The binder covers a largely helical face of its target, a DUF937 domain-containing protein from Hyphomicrobiales, along with a neighbouring proline-rich loop. The surface mixes leucines and valines with polar side chains.

Target: MGILDGLLGNVLSALKGQGSSPEALGETLNKALANTQFGSLDGVLSQLQSSGLGTQVASWLGQGDNLPISADELRSALGNEQLQKLGTQLGIPMDQVGELLAKVLPPTVDKLSPDGMLKPPIGPTPG

Starting nanobody: QVQLQESGGGLVQAGGSLRLSCAASGSPGIILRMDWDRQAPGKQRELVATIDNAGSTDYADSVKGRFTISRDNAKNTVYLQMNSLKPEDTAVYYCNAGVHYLLRGSYYYWGQGTQVTVSS

This is the structural model for those sequences.
Amino acid sequence: MGILDGLLGNVLSALKGQGSSPEALGETLNKALANTQFGSLDGVLSQLQSSGLGTQVASWLGQGDNLPISADELRSALGNEQLQKLGTQLGIPMDQVGELLAKVLPPTVDKLSPDGMLKPPIGPTPG
Amino acid sequence: QVQLQESGGGLVQAGGSLRLSCAASGSPGIILRMDWDRQAPGKQRELVATIDNAGSTDYADSVKGRFTISRDNAKNTVYLQMNSLKPEDTAVYYCNAGVHYLLRGSYYYWGQGTQVTVSS
């Protein structure tokens, strides 16, 4: 559908125009999320994990292919009120926020993820 | 900052069971893995069990088949079910978390520990 693709393209271009790096995109999204319950991309991912979407989040943070996430899954996990707040900050209708996040979250998280599994040090309790 | 709170420790007879809990709270990052370590008196701290964000687990040889780690993502809590306990399992058990913040990097957090004492 051209009208939805056009709006998402405009938002993605604006987000990319602020630096074109995953870090710059992440910072822009964090600023928009600051007025939501989640506060940041980290908070969004934590909510997705708590809502039964942990497998998808793990795939984005791990090695291998990213599992997709749908706009409906995002609406269900994040809630319409919070998506409305995010949409206001991004200047797009609430019903398009889910589509935006579905497209940008997997690759953005993947590029901002660590290289591998963390292994905590073995030894005395740090204090 | 993430805070880890262990609970469920105590005194138990050999052959008994305990379930440890570790609840994570505070400013959430993405919890990539959670571990249970233990330290017995006069011994070095050792890894007991680990679970990652995909649900994959691993265990020290000394506890395989007796201990089970699990995670409840809805509660941000990890559990250690300890069955067939032996006096050698007596230790302070520590919960640890590796947490990633997408724009700030990765950090480790440790709990304060909970005492498990297994009497013969």

Residues are numbered sequentially along each chain, not by an antibody scheme. All structures and binding changes here are computed, not measured. Each variant is compared with the template, the best design so far.

The binder's L103, in CDR3, rests against target G26, E27 and L112. Is L103I predicted to bind better, worse or the same?

Result: Worse. The model finds no reliable placement for this variant. Isoleucine branches closer to the backbone than leucine, which may suit this spot poorly.

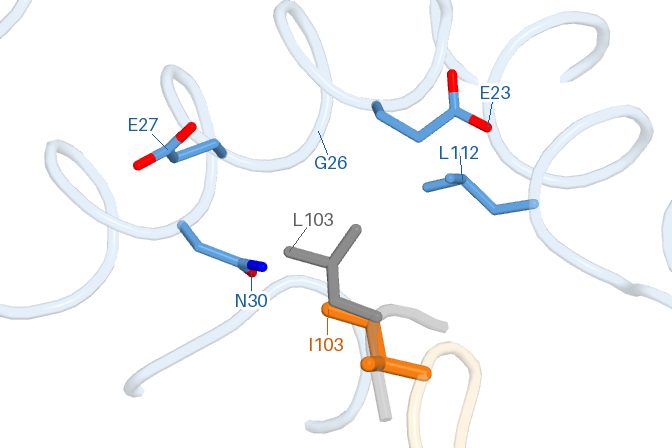
L103I near target G26, E27 and L112, with the old side chain gray, the new one orange and target residues blue. Each close-up shows one of several predicted models, with close polar atoms joined by dashes; only those that persist from model to model count as bonds in the text.

In CDR1, the binder's I30 touches target D42, L45 and L61. Is I30F expected to bind more or less avidly?

Result: Far more avidly, and it becomes the template. The ring keeps L61 and trades D42 and L45 for Q49, G54, V57 and A58. A broad, flat side chain probably covers this mostly nonpolar patch better. Binder H100 also gains contact with L61 and a hydrogen bond to S113.

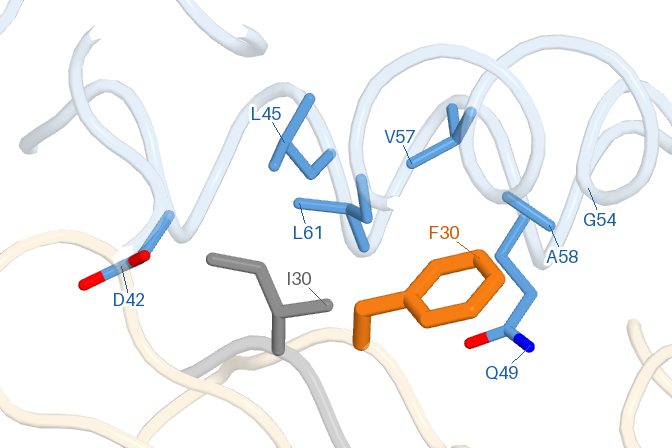
I30F among target Q49, G54, V57, A58 and L61.

Next door, the binder's I31 hydrogen-bonds through its backbone to target Q49. Does I31R reduce predicted affinity?

Result: No, it seems steady, and the template stays. Arginine keeps that bond, leans on Q49 and adds hydrogen bonds to target S46 and S50. These may gain little because they replace bonds to water.

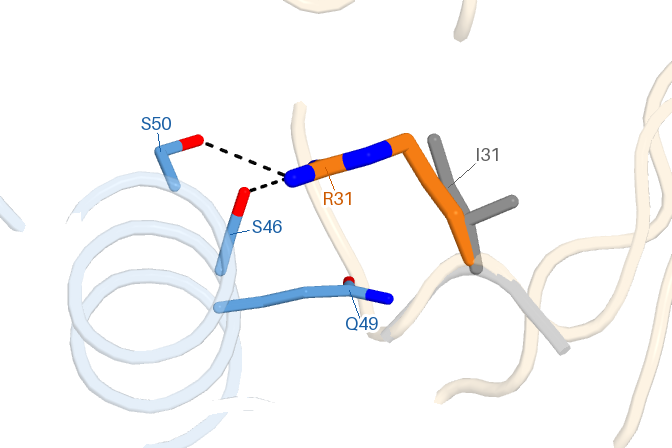
I31R beside target S46, Q49 and S50.

The binder's Y101, in CDR3, lies against target D42. How does Y101G compare in predicted binding?

Result: Far worse, with no dependable model of the complex. Glycine removes the ring and frees the backbone, so both the contact and the loop's shape may suffer.

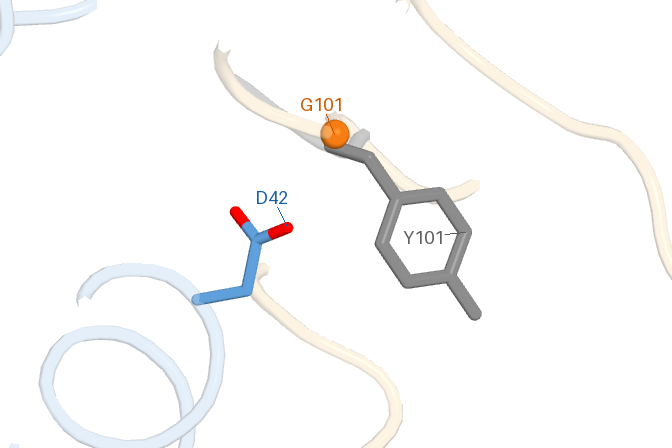
Y101G next to target D42.

Further along CDR3, the binder's Y109 makes no lasting contact with the target. Does Y109S bind more or less avidly in the model?

Result: About equally, so it is not kept. Serine also stays clear of the target, which suggests this side chain contributes little to the interface.

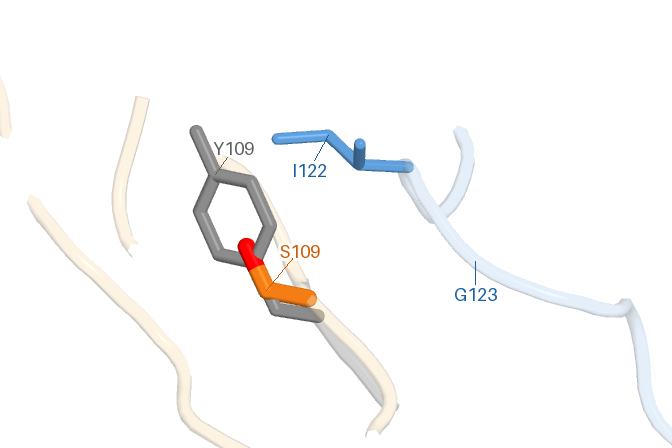
Y109S with target I122 and G123.

The binder's L102, in CDR3, nestles among target L41, L45, V109, L112 and S113, and its backbone hydrogen-bonds to D42. Does L102Y lower predicted affinity?

Result: Yes, it seems to fall. Tyrosine keeps L41, L112 and the backbone bond and reaches N30, but loses L45, V109 and S113. A rigid ring appears to fit this hydrophobic pocket less well than leucine.

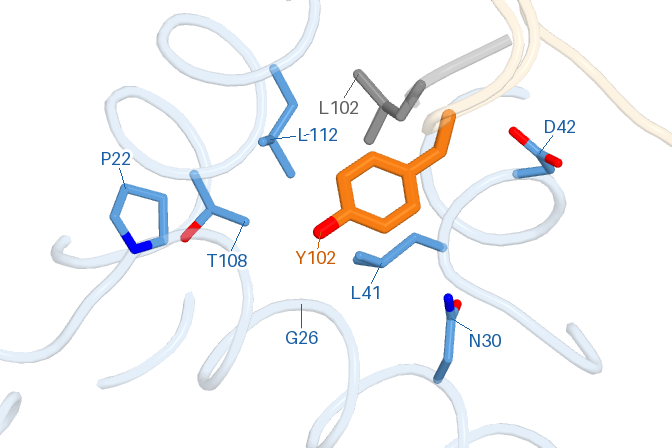
L102Y near target N30, L41, D42 and L112.

L102F puts a ring without the hydroxyl into the same leucine's pocket. Is predicted binding better, worse or unchanged?

Result: Far worse. Phenylalanine holds target L41, V109, L112 and the bond to D42, but loses L45 and S113. Both rings give up those contacts, pointing to shape as the problem. The contacts do not clearly explain why phenylalanine fares worse than tyrosine.

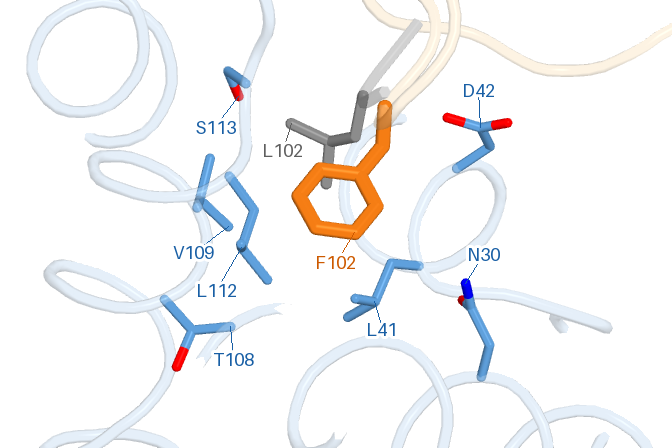
L102F among target L41, D42, V109 and L112.

Back in CDR1, the binder's P28 sits against target G43. Should we expect P28L to bind more or less avidly?

Result: More avidly, and it joins I30F in the template. Leucine only grazes target D42, G43 and S46, while the binder shifts and loses some CDR3 contacts, including H100's bond to S113. The contacts do not explain the gain; removing proline may let CDR1 settle differently.

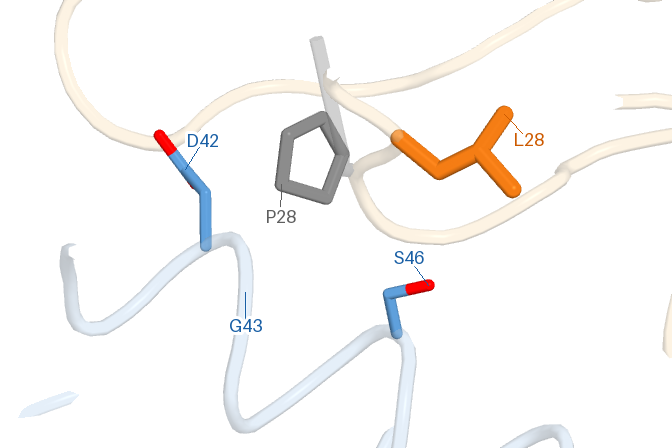
P28L beside target D42, G43 and S46.

The binder's G29, also in CDR1, brushes target D42, S46 and Q49. Does G29A weaken predicted binding?

Result: No, it seems steady, and the template is unchanged. Alanine settles against D42, so there appears to be room for a methyl group, though little reward.

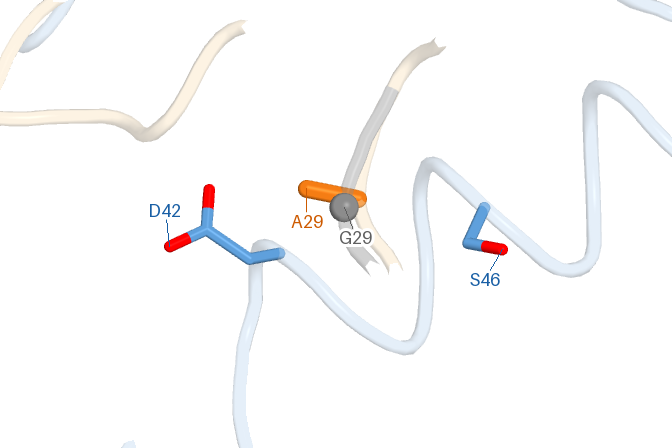
G29A with target D42 and S46.

In CDR2, the binder's D52 has no persistent target contact. Does the model rate D52N better, worse or the same?

Result: Far worse, and it cannot place the binder with confidence. Interface contacts offer no explanation. The aspartate's charge may help organize the nanobody's own loops.

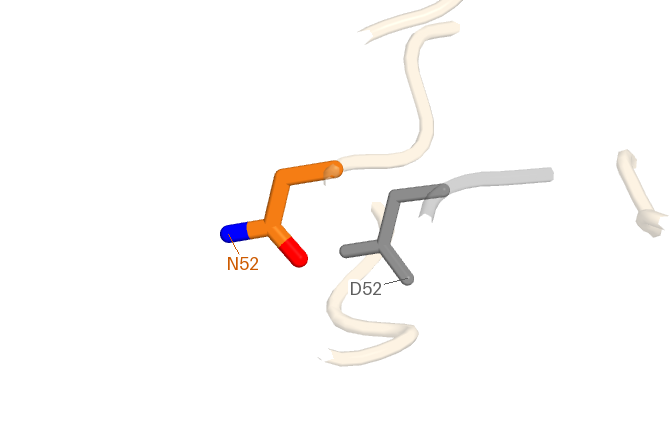
D52N, with no target residue close enough to be drawn.

The binder's F30 spans target Q49, G54, V57, A58 and L61. Is F30M predicted to bind more or less avidly?

Result: Far less avidly, with no trustworthy binding arrangement. Methionine is hydrophobic but slim and flexible. Since isoleucine also trails phenylalanine, the patch probably rewards the ring's breadth.

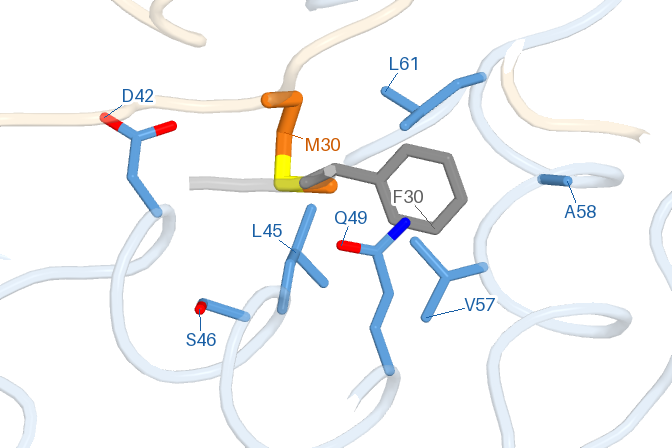
F30M near target Q49, V57, A58 and L61.

In the current template, the binder's L103 touches only target L112. Does L103Y reduce expected affinity?

Result: No, it seems steady, so leucine stays. Tyrosine keeps the L112 contact, adds a backbone-to-backbone hydrogen bond with it, and hydrogen-bonds to target N30. Bulk seems acceptable here, consistent with branching being isoleucine's difficulty.

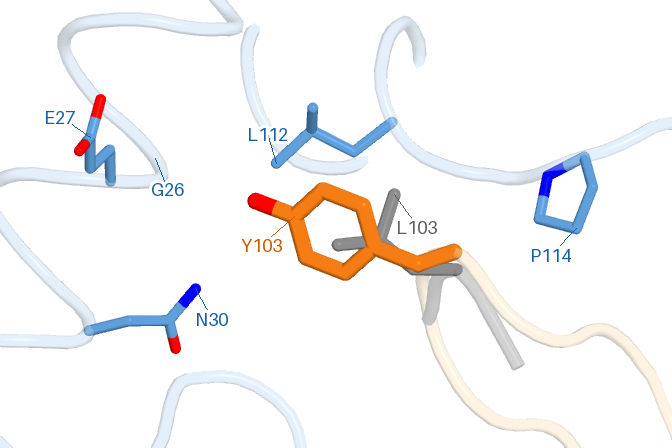
L103Y near target N30, L112 and P114.

The next variant combines G29L, F30M, L32D and Y107R. In the binder's CDR1, G29 skims target D42, S46 and Q49, F30 covers the patch around V57, and L32 touches L118; in CDR3, Y107 grazes I122. Is the combination predicted to be better, worse or the same?

Result: Far worse, with no convincing complex. F30M alone has a similar effect and could account for this. A charge beside L118 may also cost something, but the other substitutions cannot be judged separately.

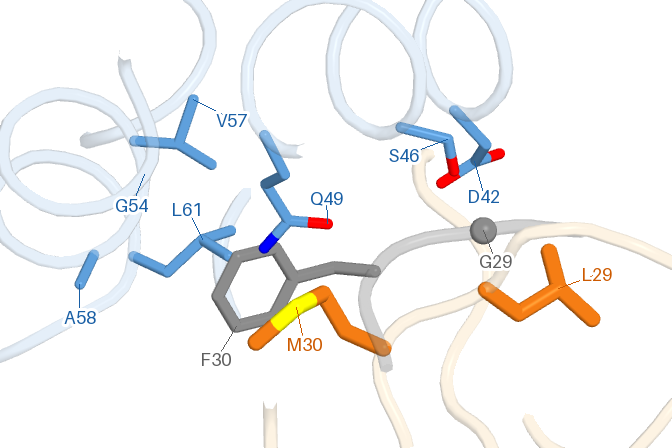
F30M and G29L near target D42, Q49, V57 and L61.

L32M by itself changes the binder leucine that meets target L118. Is modelled binding more or less avid?

Result: About equally avid, and it is not adopted. Methionine keeps the L118 contact, so a similarly sized nonpolar side chain seems to do the same job.

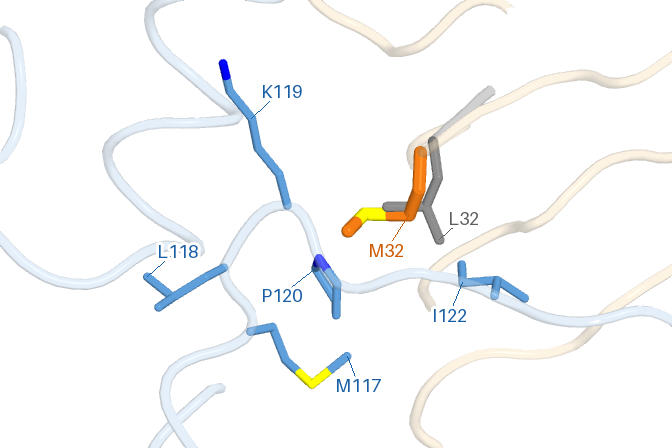
L32M beside target L118 and P120.

Another variant combines F30D, H100W, L102P and S106D. Binder F30 covers the V57 patch, H100 touches target L61, L102 fills the pocket by L45, and S106 hydrogen-bonds to the backbone of K119. Does the set reduce predicted affinity?

Result: Yes, sharply, and no reliable placement emerges. Aspartate brings charge to a nonpolar patch, and proline lacks the backbone NH that could bond to target D42. Either is a plausible cause, but no substitution is isolated.

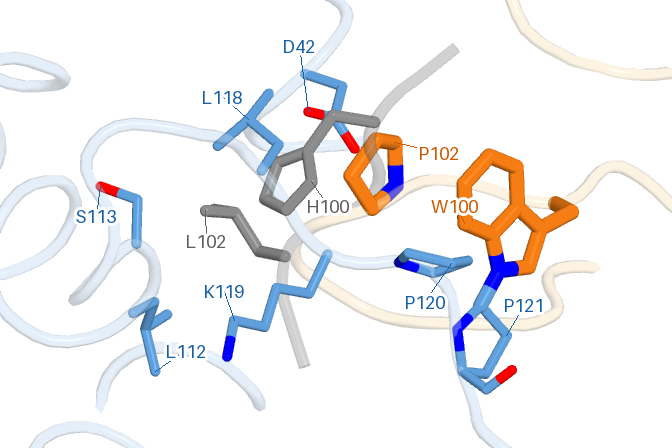
L102P and H100W near target D42, L112, S113 and L118.

Now G29A, L32M, L103Y and S106N come together. Binder G29 lies lightly against target D42, S46 and Q49, L32 meets L118, L103 meets L112, and S106 bonds to K119's backbone. Is predicted binding better, worse or the same?

Result: Better, and all four enter the template. A29 rests on D42, M32 moves to P120, and Y103 hydrogen-bonds to N30 and L112's backbone. N106 gives up the K119 bond and only brushes L118. Elsewhere, binder R33 gains P120 and H100 regains its bond to S113, while L102 loses V109. The first three substitutions are neutral singly and S106N is never tested alone, so none can take the credit. Small effects may be adding up.

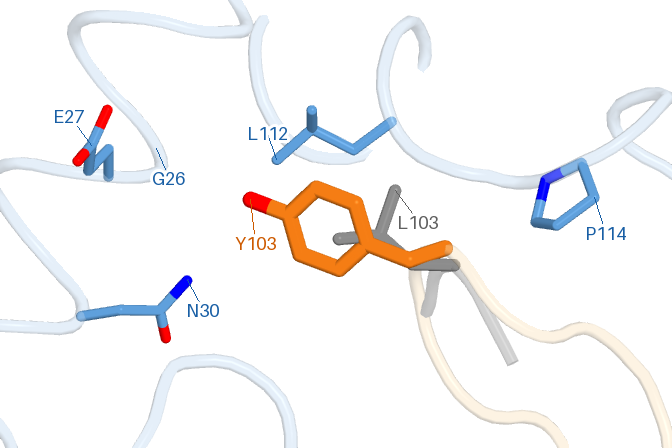
L103Y in the combined variant, near target N30, L112 and P114.

The binder's D35, at the end of CDR1, has no regular target contact. Is D35N expected to bind more or less avidly?

Result: About equally, and the template stands. Asparagine makes no steady contact either, so this charge seems dispensable, unlike that of binder D52.

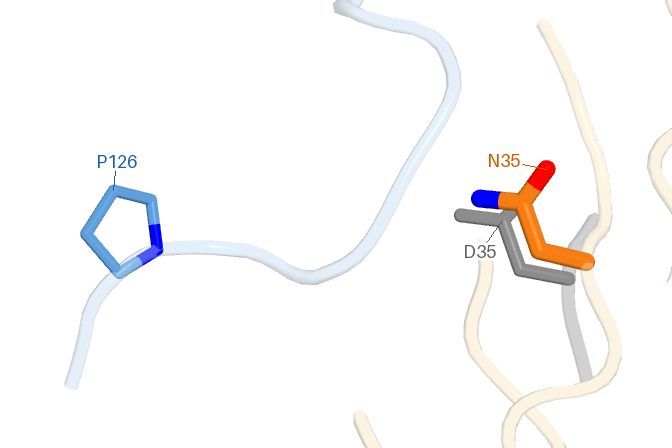
D35N with target P126.

The best design carries P28L, G29A, I30F, L32M, L103Y and S106N. It is predicted to bind far better than the starting nanobody, with a confidently modelled interface.

Final nanobody: QVQLQESGGGLVQAGGSLRLSCAASGSLAFIMRMDWDRQAPGKQRELVATIDNAGSTDYADSVKGRFTISRDNAKNTVYLQMNSLKPEDTAVYYCNAGVHYLYRGNYYYWGQGTQVTVSS

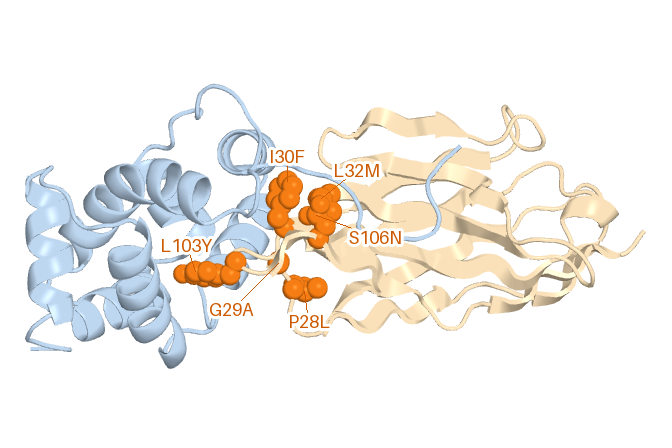
The whole final complex, with the target pale blue, the binder pale orange and side chains that differ from the start as orange spheres.

For this target, the predictions favor two well-fitted hydrophobic anchors: phenylalanine at binder position 30, across target Q49, G54, V57, A58 and L61, and leucine at 102, among target L41, L45 and L112. Target D42 meets both the backbone of binder 102 and the ring of Y101, which is worth keeping.

Around these anchors, the predictions prefer leucine to proline at binder position 28. They accept glycine or alanine at 29, leucine or methionine at 32, and leucine or tyrosine at 103, while the substitutions tried at 31, 35 and 109 make little difference. They argue against methionine at 30, rings at 102, glycine at 101, isoleucine at 103 and asparagine in place of D52. Extra hydrogen bonds alone bring no clear predicted gain; the shape of the anchors appears to matter more.